The starting design was a 71-residue minibinder, three helices followed by a short strand, modelled against a Peptidase M78 domain-containing protein.

Target sequence: MDKLDSFVENSKYAVIFDRRMPSGLAGLCVDDTILINEANNRKKQLQTLAEEIAHQETTVGDIAKQATIEQRQQEIRARRMAVRSLVTLDDLIAYNALGIDSIYEAAELSDVTVDFLQNALESYREKRGDIFTYKGFIFNLTHGLEIHRLR

Starting binder: SEPLRRELAETGFLPRMIASEARRVAAEFPDLSPAEQREIVARRVDELIGYMADVAVAMGKPPSSVRVHFD

Backbone model:
Amino acid sequence: MDKLDSFVENSKYAVIFDRRMPSGLAGLCVDDTILINEANNRKKQLQTLAEEIAHQETTVGDIAKQATIEQRQQEIRARRMAVRSLVTLDDLIAYNALGIDSIYEAAELSDVTVDFLQNALESYREKRGDIFTYKGFIFNLTHGLEIHRLR
Amino acid sequence: SEPLRRELAETGFLPRMIASEARRVAAEFPDLSPAEQREIVARRVDELIGYMADVAVAMGKPPSSVRVHFD
Repeated sequence: MDKLDSFVENSKYAVIFDRRMPSGLAGLCVDDTILINEANNRKKQLQTLAEEIAHQETTVGDIAKQATIEQRQQEIRARRMAVRSLVTLDDLIAYNALGIDSIYEAAELSDVTVDFLQNALESYREKRGDIFTYKGFIFNLTHGLEIHRLR
Repeated sequence: SEPLRRELAETGFLPRMIASEARRVAAEFPDLSPAEQREIVARRVDELIGYMADVAVAMGKPPSSVRVHFD
């Protein structure tokens, strides 16, 4: 089961894929229902879904509120939450256990683009610093993705 | 969809929608005149607004309850 299917199954929101959605929209929400543009590729669909879920958990949306500076800042925050939800520290540990330390390979396993993975690493650096520990591992993100088991 | 179009204009979303479509149309049709490009942009923006309104109607909700994620 790929990550998109897993996110749909675990979502507490109704998720509808619509191929008729115009190409200018990646997705939209009405109350607890999320619509995703099915014409986009599956990686884009997953990224959009993760962002909409993050929005639902941080804001109550309507169009009037989307235009404000506060709404733009909420969009940035939701995008950062989305990147962390798609690329978790547990995922990175699992990749390390498989001997994977390439950003390109980690992006493929996470079902995201390389740019998206790099944004996820930057988000963790901003939140936790260049070097931090998690579940018995040292993460050194100073120059990319570097994970070492403590002991 | 005219009440929704007016709300999008008043809240400042309509210029964002237009700018986004203008960038896409300019890349897609670089050889068309600016006037021709603007006609395509206007049509596509109307299609976006119509879709948003249609979804709101299908869900039994006011159009103002829709939150969008632009591509």

Binder helix 3 laid L48, Y51, V55 and M59 across a largely nonpolar target surface that included P22, L25, V30 and L35. The binder's strand paired with the backbone of target A26, G27 and C29, while helices 1 and 2 reached target I63 to A67. Binding was never measured; every structure and effect described here is a computational prediction. Below, residues belong to the binder unless labelled as the target's, and the parent is the best design at the time.

Round 1 tested E47D in helix 3, where the glutamate only grazed target P22. The binder with E47D was predicted to match the parent. Aspartate grazed the same residue, suggesting that the length of this peripheral acid mattered little.

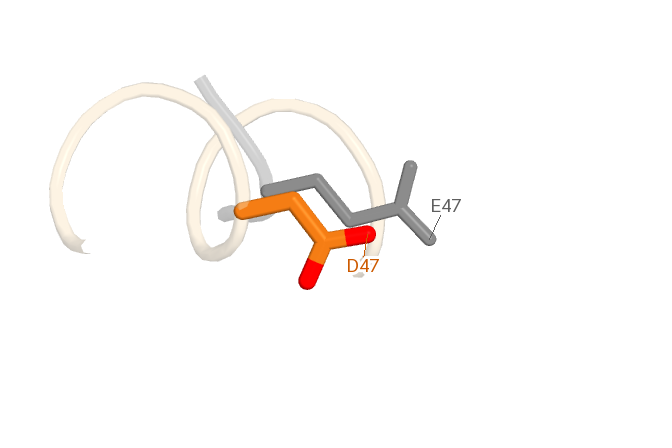
E47D, with the old side chain in gray and the new in orange; target residues, blue in other close-ups, are too distant to be drawn. Dashes in these pictures mark polar contacts in a single prediction; some don't hold up in repeat predictions, and the text doesn't count them.

Round 2 looked at M59V in helix 3, replacing a methionine that rested on target V30 and T33. Predicted call: no real change in binding. Valine kept only target V30, and R16 lost its salt bridge to target E75, so both lost contacts appeared dispensable.

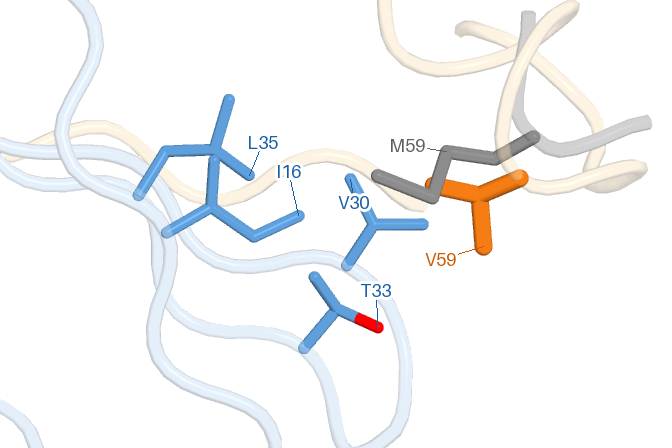
M59V beside target I16, V30, T33 and L35.

Round 3 made S64E in the loop before the strand, where serine shared a backbone hydrogen bond with target I63. Next to the parent, the variant was modelled to bind about equally well. Glutamate lacked that bond and merely brushed target D62 and A64, implying that the bond contributed little.

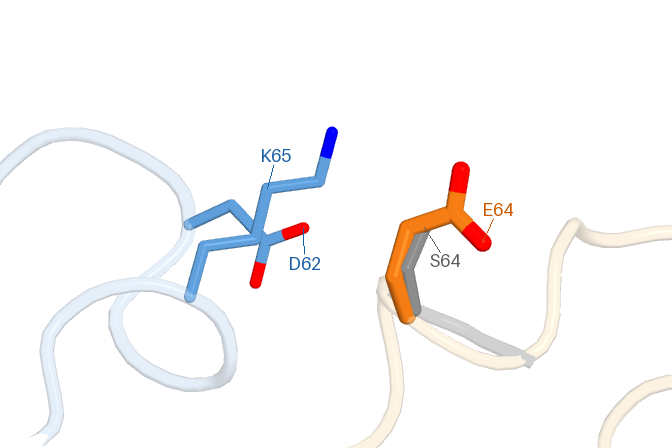
S64E with target D62 and K65.

Round 4 introduced V68L in the strand. Valine lay against target L25 and L28, its backbone hydrogen-bonded to target Q66. The binder with V68L was computed to perform like the parent. Leucine kept both nonpolar partners without the bond, and its extra bulk apparently offered no net benefit.

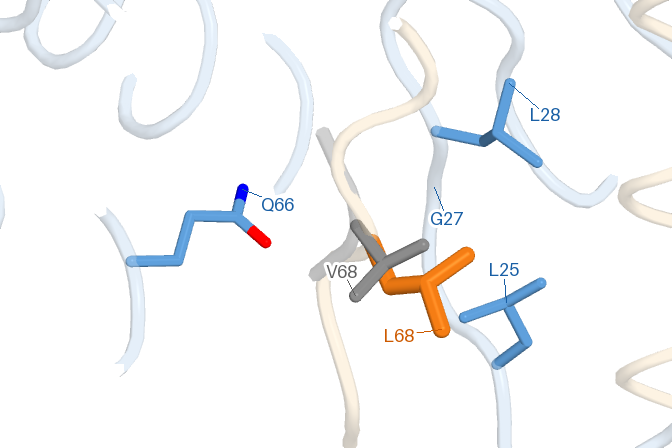
V68L among target L25, G27, L28 and Q66.

Round 5 examined F70W, enlarging a ring in the binder's tail that leaned on target L25. The prediction was essentially unchanged binding. Tryptophan met the same leucine and found no additional partner, which may explain the tie.

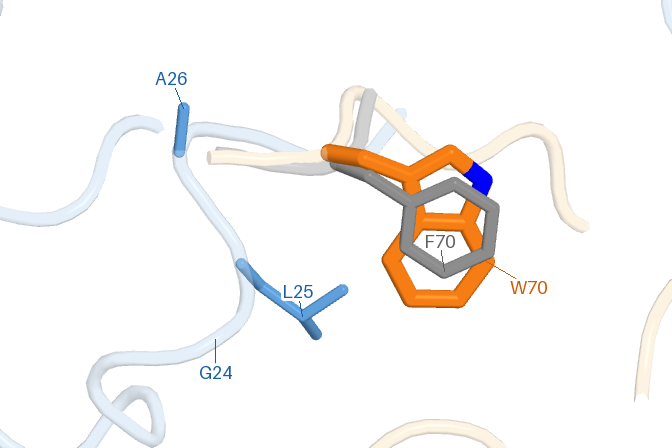
F70W near target G24, L25 and A26.

Round 6 tried Y51L in helix 3. The tyrosine hydrogen-bonded to target D18 and nestled against target M21, P22 and L25. Compared with the parent, the variant was predicted to bind far worse. It could not be placed reliably, leaving its contacts unknown. Leucine has neither the hydroxyl nor the broad ring, and either loss could have mattered.

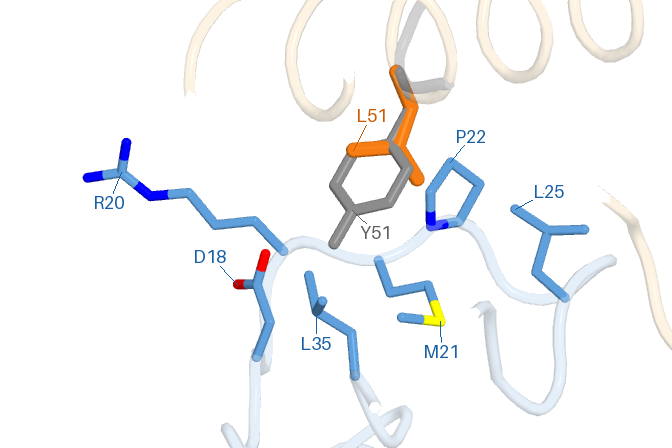
Y51L laid onto the parent's pose, with target D18, M21, P22 and L25.

Round 7 placed V55D one turn along, where valine touched target L35. The binder with V55D was predicted to underperform the parent by a wide margin. No dependable binding arrangement emerged. A likely cause was the cost of burying a charge against leucine, perhaps compounded by aspartate's poor fit in helices.

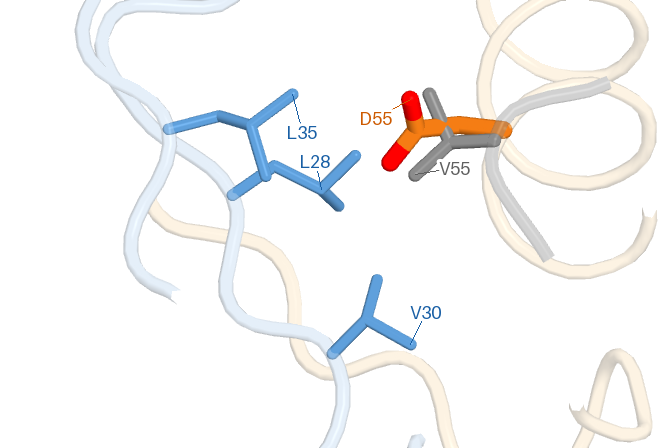
V55D with target L28, V30 and L35.

Round 8 turned to F13W in helix 2, where phenylalanine contacted target Q66 and A67. Predicted call: little effect on binding. Tryptophan only skimmed target E75, while T11 lost its contact with target A64 and R16 its hydrogen bond to target Q66. This edge of the interface seemed tolerant of rearrangement.

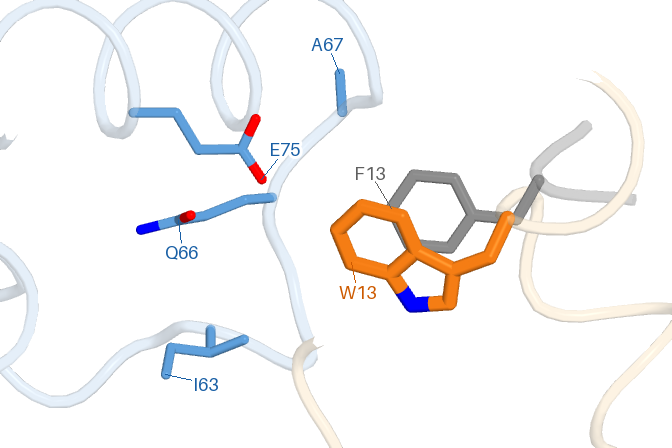
F13W with target I63, Q66, A67 and E75.

Round 9 applied M59Y to the methionine lying on target V30 and T33. Beside the parent, the variant was expected to bind about as well. Tyrosine kept both partners, and V55 gained contact with target V30. Together with M59V, this suggested loose size requirements at position 59.

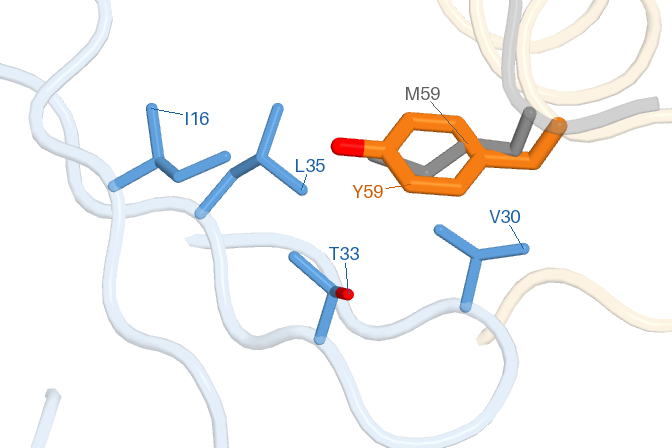
M59Y beside target I16, V30, T33 and L35.

Round 10 changed the C-terminal residue with D71P. Aspartate had formed a salt bridge with target K44 and a backbone hydrogen bond with target G24. The binder with D71P was predicted to outbind the parent, and it became the new parent. Proline made only glancing contact with target R72 and R79. Elsewhere, S65 and R67 gained hydrogen bonds to the backbone of target D31, while H69 met target H55 and lost its backbone bonds to target A26 and G27. Proline's own contacts did not explain the gain, though a stiffer tail may have reseated the neighboring segment.

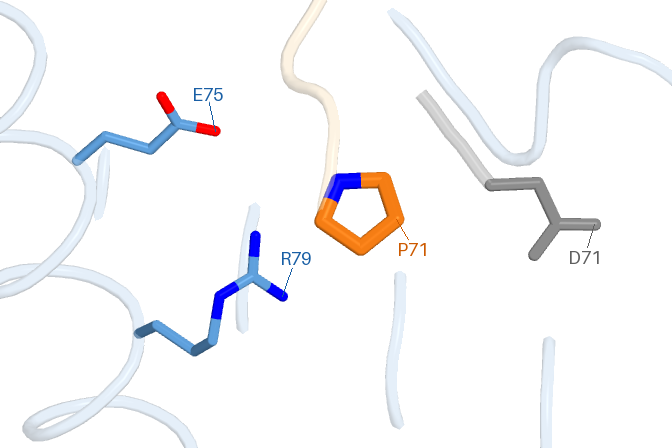
D71P with target E75 and R79, the old binder laid onto the new pose.

Round 11 looked at A56L in helix 3, where alanine had no consistent target contact. Predicted call: enhanced binding, so A56L was carried forward with D71P. Leucine reached target V30, M52 met target L28, and H69 regained its backbone bonds to target A26 and G27, although a few other contacts disappeared. The longer side chain plausibly extended the helix's nonpolar face.

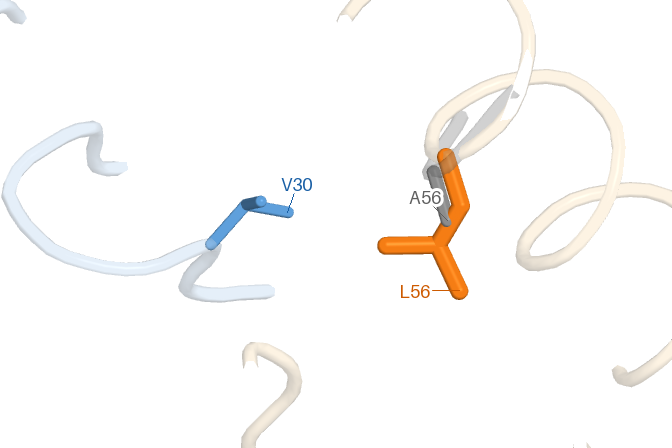
A56L next to target V30.

Round 12 tested V68P, at a strand valine that now only brushed target L25, G27 and L28. Next to the parent, the variant was modelled to bind better, and V68P joined the retained mutations. Proline made the same light contacts, while F70 settled on target L25 and L56 lost its packing against target V30. Since leucine here had been neutral in the starting design, backbone restraint seemed a likelier explanation than side-chain size.

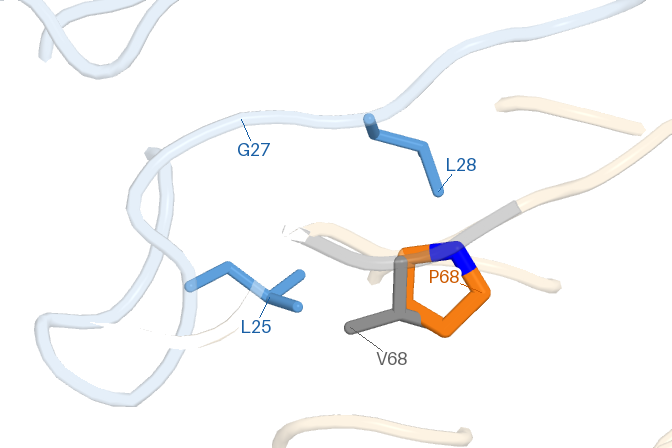
V68P with target L25, G27 and L28.

Round 13 made R67Y in the strand. Arginine paired its backbone with target C29, hydrogen-bonded to target H55 and formed a salt bridge with target E52. The binder with R67Y was predicted to underperform the parent. Tyrosine preserved the backbone bond and contacted target H55, I63 and E75, but the salt bridge vanished, as did the hydrogen bond from H69 to target E51. New packing apparently could not replace these polar interactions at an acidic patch.

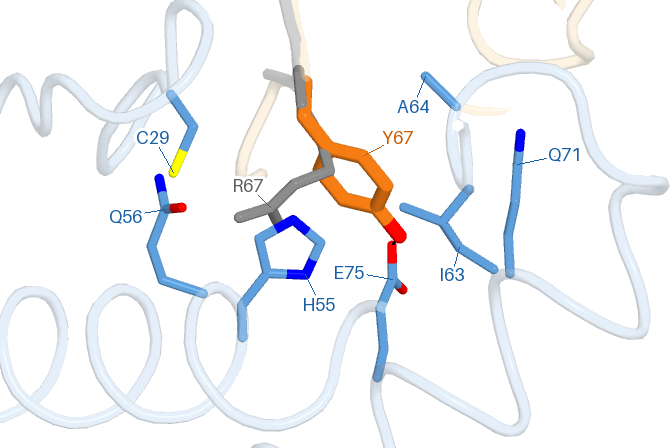
R67Y among target C29, H55, I63 and E75.

Round 14 examined L48A, trimming a helix 3 leucine that covered target P22, G24 and L25. The computed verdict was no appreciable change in binding. Alanine retained only target L25, suggesting that the other two contacts added little.

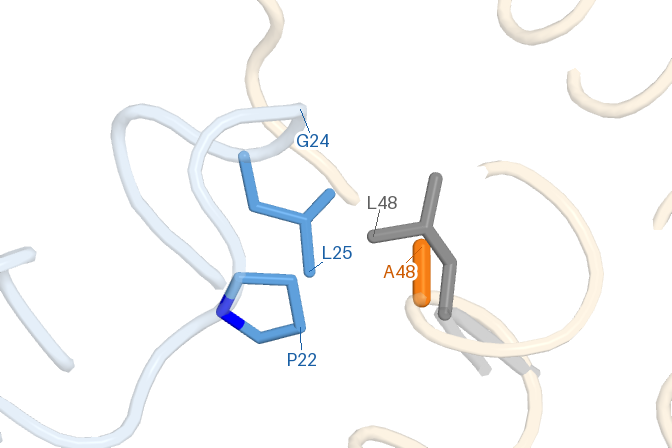
L48A with target P22, G24 and L25.

Round 15 tried R67P, again replacing the arginine that engaged target C29, E52 and H55. Relative to the parent, the variant was predicted to bind far worse. Proline still touched target C29 but lost the backbone bond and salt bridge, and H69 lost its backbone bonds to target A26 and G27. Proline has no amide hydrogen to donate, so disrupted strand pairing probably explained why it cost more than tyrosine.

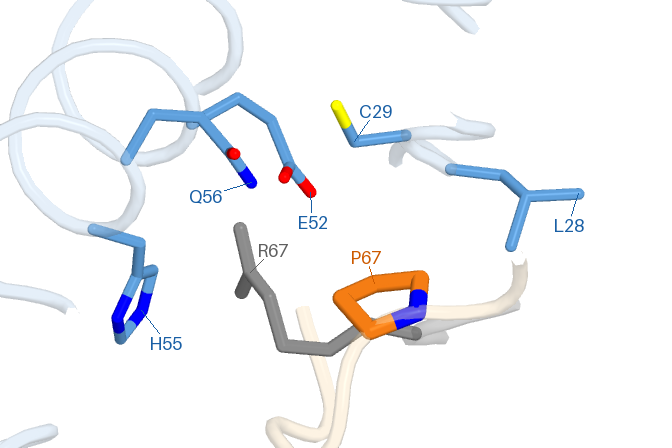
R67P with target L28, C29, E52 and H55.

Round 16 introduced S65R in the loop, where serine held target D31 through a backbone pairing and a further hydrogen bond. The binder with S65R was expected to match the parent. Arginine kept the pairing and made a salt bridge to the same aspartate, perhaps just exchanging one polar interaction for another of similar worth.

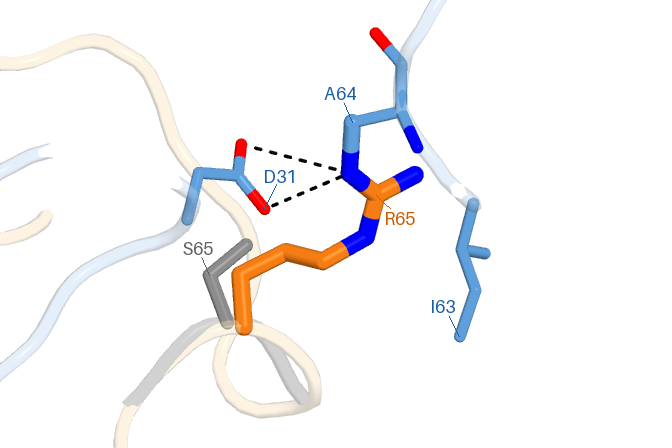
S65R with target D31, I63 and A64, the old binder laid onto the new pose.

Round 17 looked at G12Q, between helices 1 and 2, where glycine grazed target T68. Predicted call: binding stayed about level. Glutamine only skirted target A64 and Q71, probably too lightly to matter.

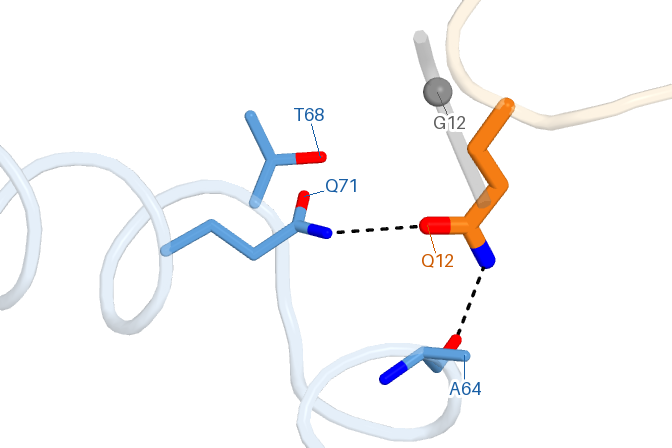
G12Q near target A64, T68 and Q71.

Round 18 repeated S64E in the current parent, whose serine made just a faint contact with target K65. Next to that parent, the variant was predicted to bind about equally well. Glutamate found no steady partner, so an opposite charge nearby was apparently not enough to create a salt bridge.

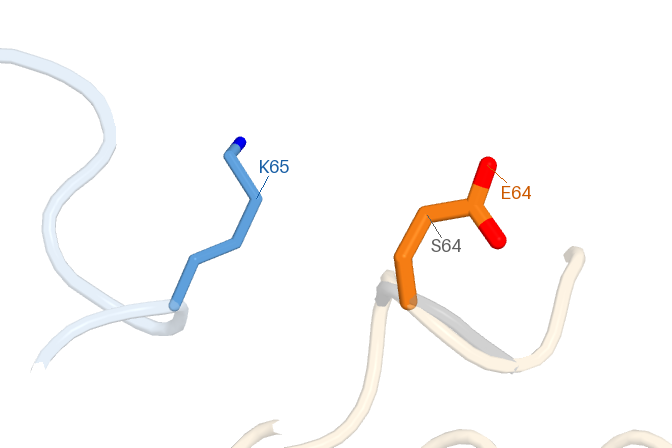
S64E with target K65.

Round 19 tested T11N in helix 1. Threonine rested against target K65, and its backbone hydrogen-bonded to target Q71. The binder with T11N was computed to be on a par with the parent. Asparagine only brushed target A64 and Q71, again suggesting a forgiving edge.

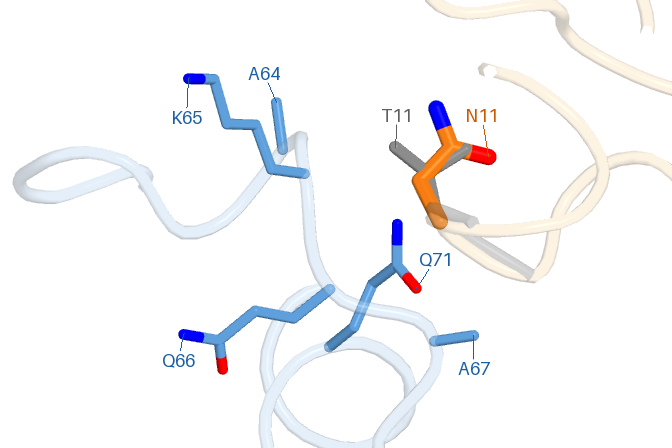
T11N with target A64, K65 and Q71.

The best design overall was A56L+V68P+D71P, predicted to bind far better than the start, with a confidently modelled interface.

Final binder: SEPLRRELAETGFLPRMIASEARRVAAEFPDLSPAEQREIVARRVDELIGYMADVLVAMGKPPSSVRPHFP

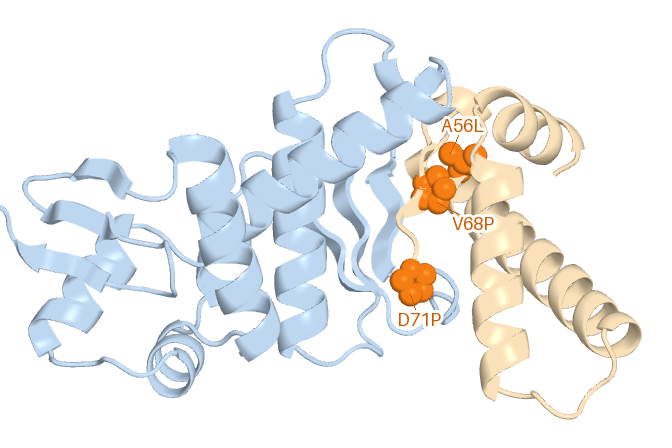
The final complex, with the target in pale blue, the binder in pale orange and the side chains of A56L+V68P+D71P as orange spheres.

For this target, the predictions favor a binder with two anchors. One is a largely nonpolar helix face, with tyrosine at 51 to reach target D18 while covering target M21, P22 and L25, and a hydrophobic residue such as valine at 55 against target L28 and L35. Leucine is preferred to alanine at 56. The other is a strand paired with target A26, G27 and C29, with arginine at 67 facing target E52. H69 appears to support it by bonding to target E51 and E52, although that position was never varied.

The predictions also favor proline at 68 and 71, where rigidity may help, but strongly disfavor it at 67, where the backbone pairs with the target. They argue against trading R67 for tyrosine, reducing Y51 to leucine or placing an acid at 55. The substitutions tried at binder positions 11, 12, 13, 47, 48, 59, 64, 65 and 70 left predicted binding about the same, making these the likeliest places to tolerate variation.